The binder covers a patch of helices and loops on a DUF6197 family protein from Mycobacteroides chelonae, where aromatic side chains lie among charged and polar ones. All structures and binding effects here are computed, not measured, and may be mistaken.

Target: MSEKTVVEILEGGLDYLRKNGWRRGDFGYENPGDTCKAFALGAIYAAGEVPAGNFWGSPINIRSAVHCLNDELPSNAHGSVTYFNDAIAKRRRDVERVFARAIKKAKLDAAESATQTVEAA

Starting nanobody: QVQLVETGGGLVQAGGSLRLSCVASGGTSSINEIGWFRQAPGKERDFVAGIFWYVGLTYYQDSVKGRFTISRDNAKNTVYLQMNSLKPEDTAVYYCKADSLDSSRPGRFLDVWGRGTLVTVSS

Predicted starting complex, target first:
């Protein structure tokens, strides 16, 4: 199976939250096929179709997607989407907005990289 | 950038316990997660346990669940690995690793490794 792109993972994570719901306190999601409420990172694992909690063995694009979210956080979140999810966000919409900003940025970066590759060739 | 230093390794009899420490310094505000890895002689470096820096959620490799506990002391910027009921197959160099934000590019990350600490479990 082809590795999912950062954009696909971010979009899949947002879709997961909208379809299945949002939570705090733990991943919510554990294994591919689950449809439980999840916090932001759990939704990313679900989109990547990998088990939760195996971040260090996860495909590199899952880690990159998490850091795309981290880049879109307010300063009081310390660059941590997990902290934002559990301590800062008040509603699912607050987390969805971070996903939406990260998706927009990731799409722009992907388009820019594709243009640079064509020009260099 | 984040710097990590492991301490607490040594020689211990099977069934014994050790507590490893990983002290983080430098840009600790950029740390997302800290994990412990180990590399036994002739083997690849394998994940052992991880903890999310700010929220304290933990995750373990199946072979260490119930025997090892990862924890964090926020005030000391330190992550601990309490290793109980040690077995000879736990013999390895233990490394701590940080997953941190790479400030040079959006969405990029930086893996930072400590130097490692040797744990030897004799039978």
């Amino acid at each position: 199976m082809s590795e999912k792109t950062v954009v696909e993972i971010l979009e899949g994570g947002l879709d997961y939250l909208r379809k299945n719901g949002w939570r705090r306190g733990d991943f919510g999601y554990e294994n591919p096929g689950d449809t439980c409420k999840a916090f932001a990172l759990g939704a990313i694992y679900a989109a990547g179709e990998v088990p939760a909690g195996n971040f260090w063995g996860s495909p590199i694009n899952i880690r990159s997607a998490v850091h795309c979210l981290n880049d879109e956080l307010p300063s009081n979140a310390h660059g941590s989407v997990t902290y934002f999810n559990d301590a800062i966000a008040k509603r699912r919409r607050d987390v969805e907005r971070v996903f939406a900003r990260a998706i927009k940025k990731a799409k722009l970066d992907a388009a820019e990289s594709a243009t640079q590759t064509v020009e260099a060739a | 950038q984040v710097q990590l230093v492991e301490t607490g390794g040594g020689l211990v009899q099977a069934g014994g316990s050790l507590r490893l420490s990983c002290v983080a310094s430098g840009g600790t505000s950029s740390i997302n997660e800290i994990g412990w890895f180990r590399q036994a002689p002739g083997k690849e470096r394998d994940f052992v346990a991880g903890i999310f820096w700010y929220v304290g959620l933990t995750y373990y490799q199946d072979s260490v669940k119930g025997r090892f506990t990862i924890s964090r002391d926020n005030a000391k910027n330190t992550v601990y690995l309490q290793m109980n009921s040690l077995k000879p197959e736990d013999t390895a160099v233990y490394y701590c690793k940080a997953d941190s934000l790479d400030s040079s590019r959006p969405g990029r990350f930086l893996d930072v490794w400590g130097r490692g600490t040797l744990v030897t479990v004799s039978s």

Numbering runs sequentially along each chain, not by an antibody scheme. Every edit is to the nanobody, and the starting design is the first running best.

## Round 1: position 57

Leu57, in CDR2, rests against the target's Asp26 and Phe39. Does the p.Leu57Asp variant hold the target more tightly?

Result: Seemingly not; its predicted grip loosens, and no reliable pose emerges. Aspartate probably gives up greasy contact with Phe39 while repelling Asp26.

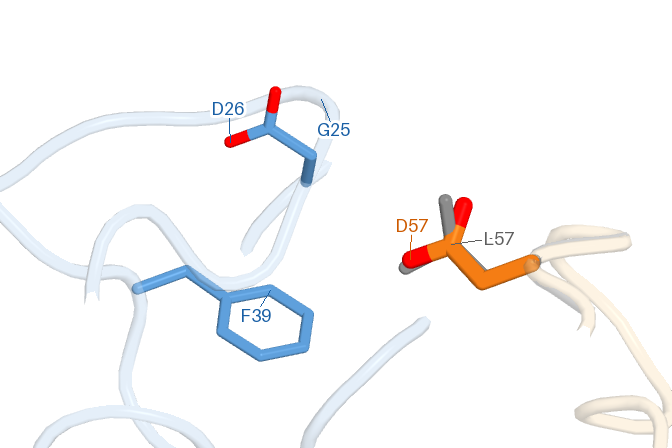
p.Leu57Asp overlaid on the earlier pose near Asp26 and Phe39, with the old side chain gray, the new one orange and target residues blue. In every panel, a dashed line is a polar contact in that particular model; the text follows the consensus of the predictions, so the two can differ.

## Round 2: position 35

Gly35, in CDR1, only grazes the target's Trp56. How does p.Gly35Asn change binding?

Result: It erodes predicted binding, leaving the pose uncertain. A side chain here may crowd the space that receives the tryptophan.

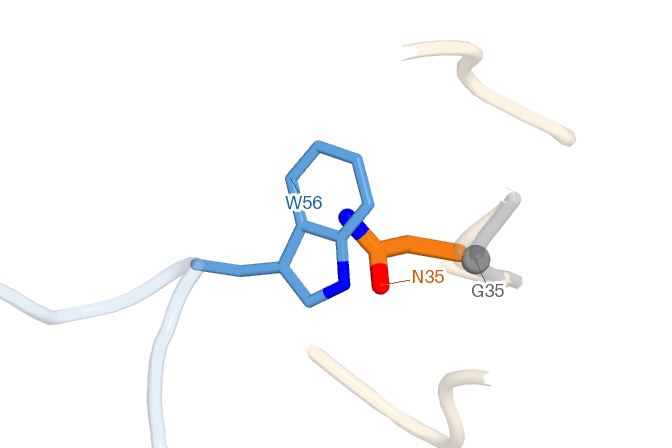
p.Gly35Asn overlaid on the earlier pose, with target Trp56.

## Round 3: position 99

Asp99, in CDR3, lies against the target's Phe55, Trp56 and His67, with a salt bridge to Arg63 and a hydrogen bond to His67. Would p.Asp99Glu bind any differently from the running best?

Result: Yes, more weakly in the prediction, with no dependable pose. The charge is unchanged, so the extra carbon probably misplaces the carboxylate.

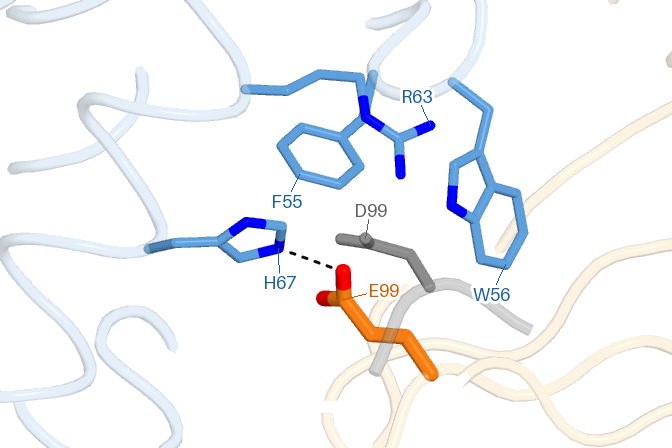
p.Asp99Glu with target Phe55, Trp56, Arg63 and His67.

## Round 4: position 32

Asn32, in CDR1, brushes the target's Phe55, His67 and Asn70. Does p.Asn32His hurt or help?

Result: Neither, as modelled, so Asn32 stays. Histidine settles against the target's His67 and Ser80, but binder Leu57 leaves target Asp26 and binder Phe109 leaves target Ser64. Gains and losses may cancel.

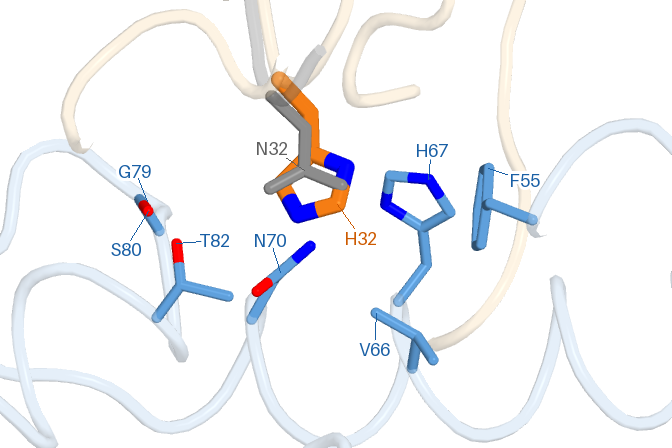
p.Asn32His with target residues including His67, Asn70 and Ser80.

## Round 5: position 50

Gly50, in CDR2, has no lasting contact with the target. Which binds more tightly, p.Gly50Asp or the running best?

Result: The running best is predicted to; the variant finds no convincing pose. Contacts do not explain this, though there may be little room near the target's Trp56.

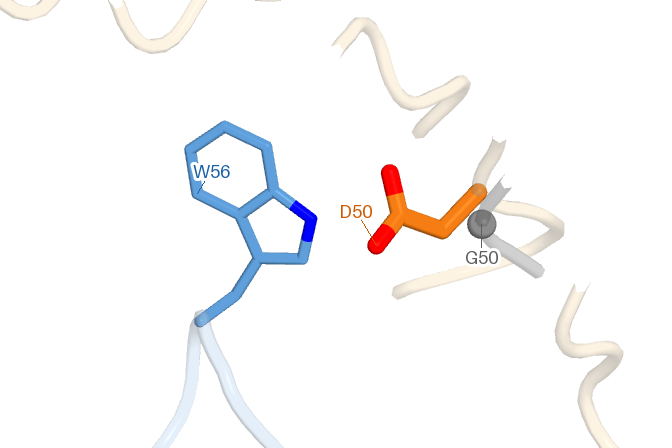
p.Gly50Asp with target Trp56.

## Round 6: position 29

Ser29, in CDR1, just reaches the target's His78. For binding, is p.Ser29Gln an upgrade or a downgrade?

Result: A predicted downgrade, without a trustworthy pose. So faint a starting contact offers no clear explanation.

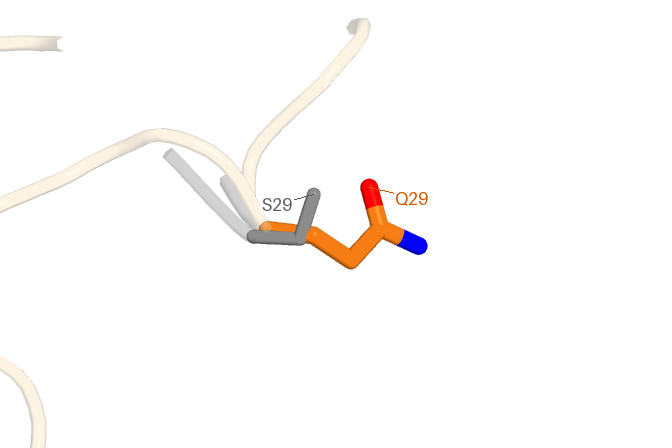
p.Ser29Gln, with no target residue close enough to draw.

## Round 7: position 33

Glu33, in CDR1, presses on the target's Phe55 and Trp56. Does the p.Glu33Ala variant hold on more tightly?

Result: Seemingly yes; predicted binding is far stronger, and this becomes the running best. Alanine touches both rings, while target Trp56 gains a hydrogen bond to the binder's Ile34 backbone and contact with its Phe52, losing contact with its Lys97. Removing a bulky, charged group probably lets the aromatic pair settle in.

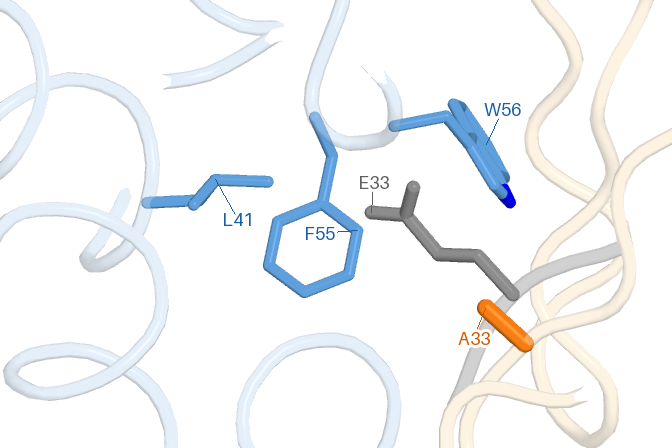
p.Glu33Ala with target Leu41, Phe55 and Trp56.

## Round 8: position 97

Lys97, in CDR3, sits near the target's Arg63, another positive charge. What does p.Lys97Arg do to binding?

Result: It erodes computed binding. Arginine keeps the like-charge pairing and leans on target Trp56, which loses its links to binder Ile34 and Phe52 but gains others. The larger group may unsettle that ring.

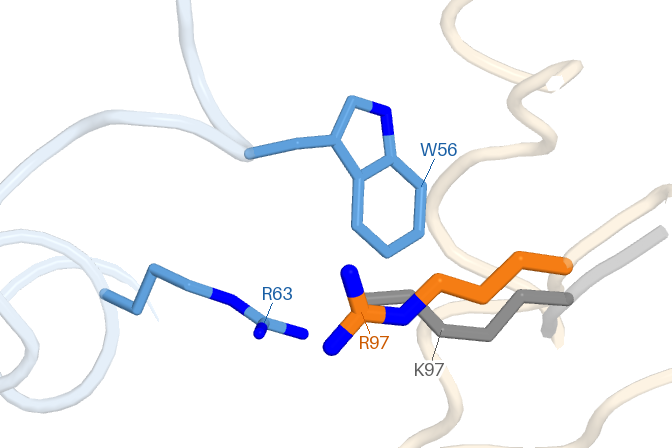
p.Lys97Arg with target Trp56 and Arg63.

## Round 9: position 59

Tyr59, in CDR2, lies along the target's Gly53, Asn54 and Trp56. Would p.Tyr59Leu bind any differently?

Result: Yes, far more weakly by prediction, with no credible pose. Leucine probably cannot replace tyrosine's reach and flat face against this loop.

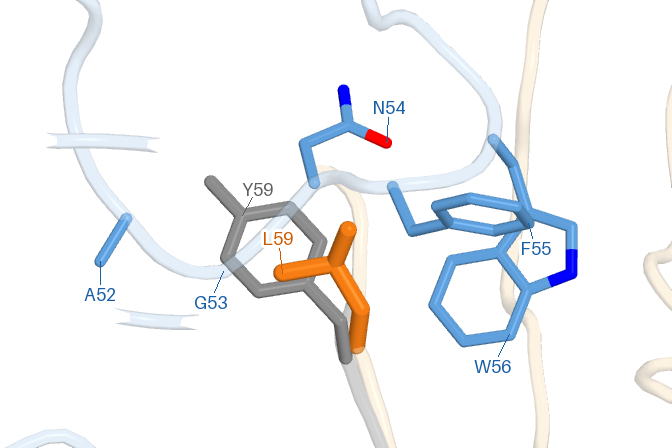
p.Tyr59Leu overlaid on the earlier pose, with target Gly53, Asn54 and Trp56.

## Round 10: position 50

Gly50 now lightly touches the target's Trp56. Does p.Gly50Arg hurt or help?

Result: It hurts predicted binding badly. Arginine contacts Trp56 and hydrogen-bonds to the target's Gly53 backbone, but the pose shifts, and binder Ile34 and Phe47 lose Trp56. Since both charges fare worse than glycine, limited space is the likelier cause.

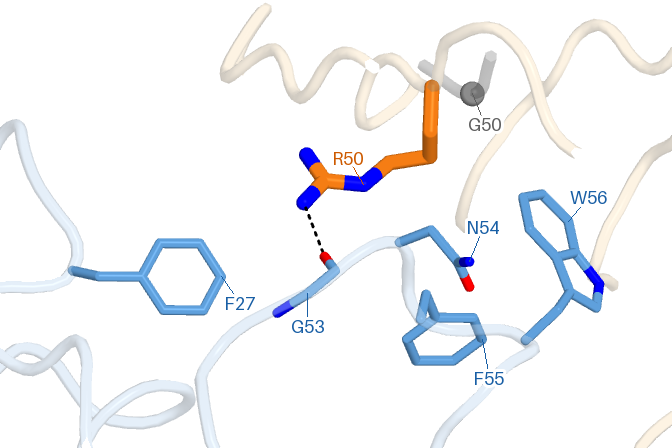
p.Gly50Arg with target Gly53, Phe55 and Trp56.

## Round 11: position 51

Ile51, in CDR2, has only glancing contact with the target's Trp56. Which binds more tightly, p.Ile51Lys or the running best?

Result: The running best, by a wide predicted margin; the variant's placement is uncertain. This isoleucine usually faces a nanobody's core, so lysine may disturb the loop's support.

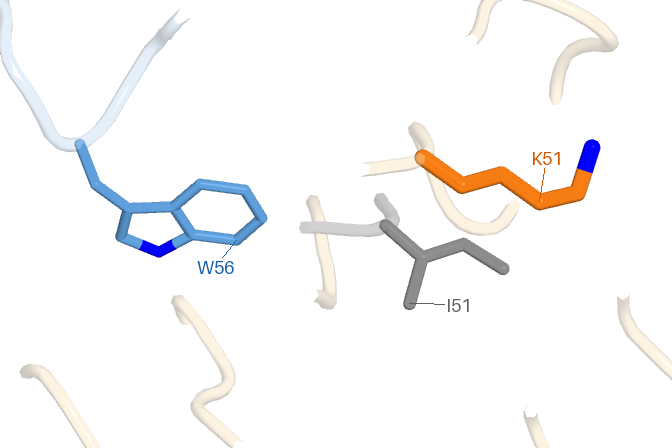
p.Ile51Lys with target Trp56.

## Round 12: position 33

Ala33 nestles against the target's Phe55 and Trp56. Is p.Ala33Trp an upgrade or a downgrade?

Result: A large predicted downgrade, with no reliable pose. Alanine outperforms both glutamate and tryptophan, suggesting that the target's rings need the room.

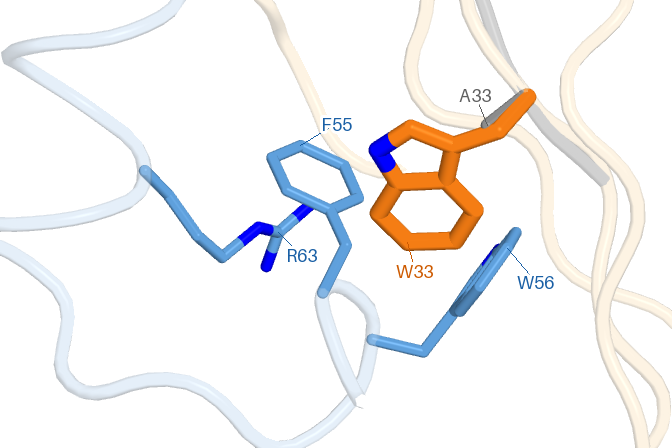
p.Ala33Trp overlaid on the earlier pose, with target Phe55, Trp56 and Arg63.

## Round 13: position 101

Leu101, in CDR3, contacts the target's Asn70 and Gly79. Does the p.Leu101Asn variant grip more tightly?

Result: Seemingly yes; predicted binding improves, and the edit joins p.Glu33Ala in the running best. Asparagine hydrogen-bonds to the target's His67, Asn70 and Gly79 backbone, so an amide probably suits this polar spot better than leucine. The gain comes despite losing binder Ile34's bond to target Trp56.

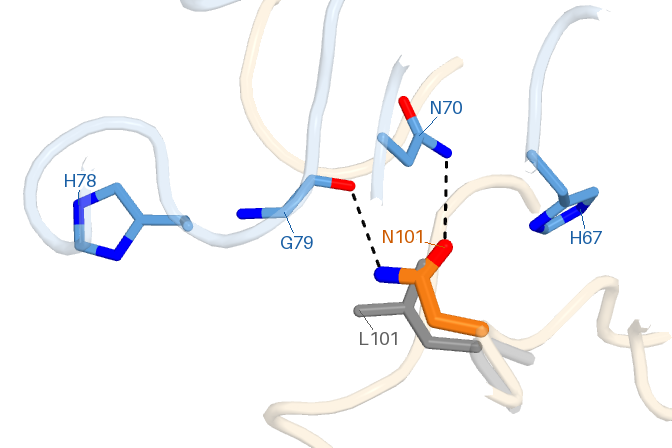
p.Leu101Asn with target His67, Asn70 and Gly79.

## Round 14: position 109

Phe109, in CDR3, lies across the target's helical Ile60, Arg63, Ser64 and His67. How does p.Phe109Trp change binding?

Result: It sharply erodes modelled binding. The pose moves, and tryptophan instead meets the target's His67 and Asn70 and hydrogen-bonds to Asp71. The larger ring apparently does not fit phenylalanine's place.

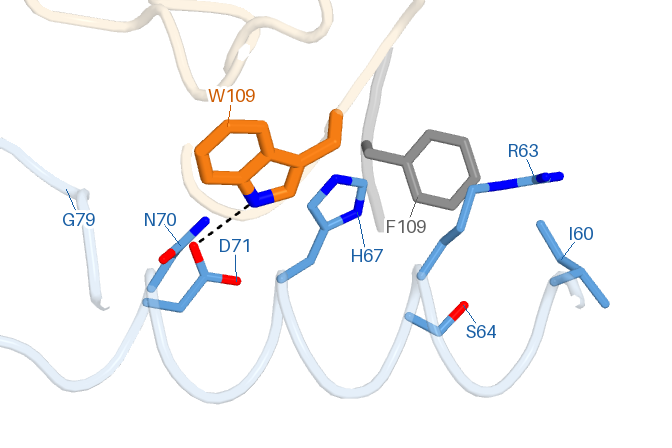
p.Phe109Trp with target residues including Ile60, Arg63, His67 and Asp71.

## Round 15: position 106

Pro106, in CDR3, sits against the target's Lys105 and Asp109. Would p.Pro106Arg bind any differently?

Result: Yes, it is predicted to bind much more weakly. Arginine forms a salt bridge with target Asp109, but the binder's Arg105 loses its own, and binder Gly107 switches its backbone hydrogen bond from target Ser64 to Asp71. Proline's rigidity may be what keeps this loop arranged.

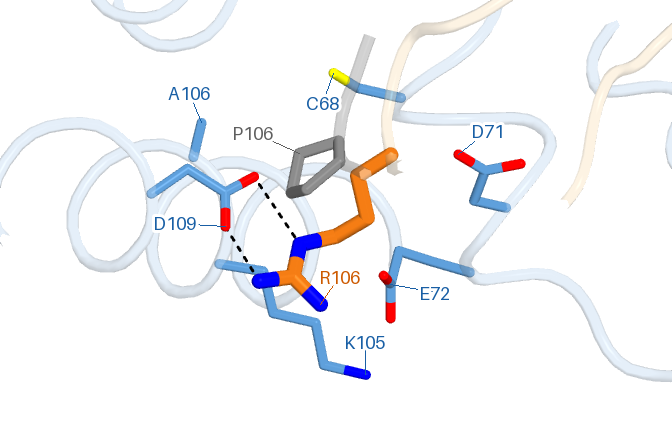
p.Pro106Arg with target Asp71, Lys105 and Asp109.

## Round 16: position 55

Val55, in CDR2, touches the target's Thr82, Tyr83 and Asp86. Does p.Val55His hurt or help?

Result: It helps predicted binding and is carried into the running best. Histidine keeps those contacts and adds a hydrogen bond to Asp86, which valine's side chain cannot make. That likely contributes, as may a new hydrogen bond from binder Tyr59 to target Trp56.

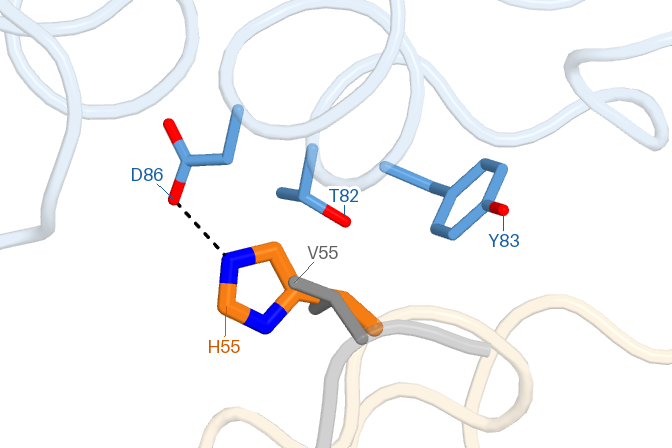
p.Val55His with target Thr82, Tyr83 and Asp86.

## Round 17: position 99

Asp99 still touches the target's Phe55 and Trp56 and bonds to its Arg63 and His67. Which binds more tightly, p.Asp99Ile or the running best?

Result: The running best, by far, in the prediction. Isoleucine rests on Phe55, Trp56 and Arg63 but makes neither polar bond. Taken with the glutamate result, this suggests that both charge and length matter.

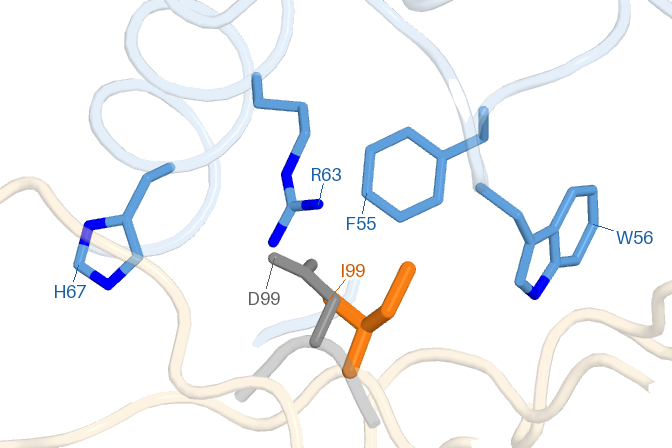
p.Asp99Ile with target Phe55, Trp56, Arg63 and His67.

## What this target wants

The best design overall is p.Glu33Ala/p.Val55His/p.Leu101Asn, predicted to bind far better than the start, with a confidently modelled interface.

Final nanobody: QVQLVETGGGLVQAGGSLRLSCVASGGTSSINAIGWFRQAPGKERDFVAGIFWYHGLTYYQDSVKGRFTISRDNAKNTVYLQMNSLKPEDTAVYYCKADSNDSSRPGRFLDVWGRGTLVTVSS

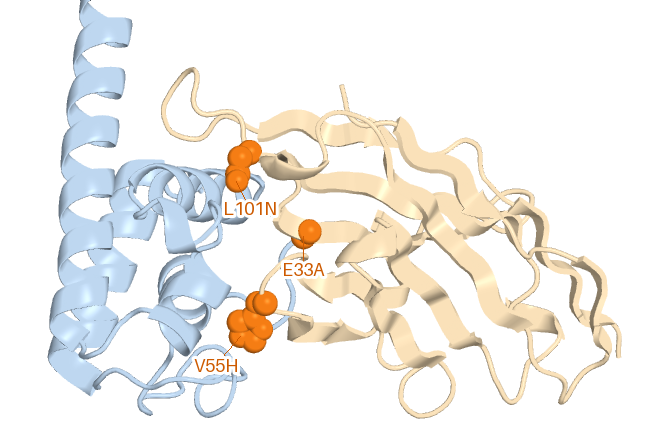
The final complex, target pale blue and binder pale orange, with side chains that differ from the start as orange spheres.

The predictions favor a roomy aromatic cradle for the target's Trp56 and Phe55, built from the binder's Phe37, Phe47, Phe52 and Tyr59. Nearby, they favor small residues (Ala33, Gly35 and Gly50), along with hydrophobic Ile51 and lysine over arginine at 97.

Along the target's Arg63 and His67 helix, they favor the binder's short, acidic Asp99 and a ring the size of Phe109, with Asp111 also pairing with Arg63. Binder Pro106 is preferred beside Arg105, which bridges to target Asp109.

Polar patches favor hydrogen-bonding partners: binder Asn101 for target His67, Asn70 and Gly79, and binder His55 for target Asp86. Binder Leu57 is best left hydrophobic against target Phe39.

The predictions argue against added bulk or charge around the target's Trp56, against an acid beside its Asp26, and against gaining one bond by displacing established contacts.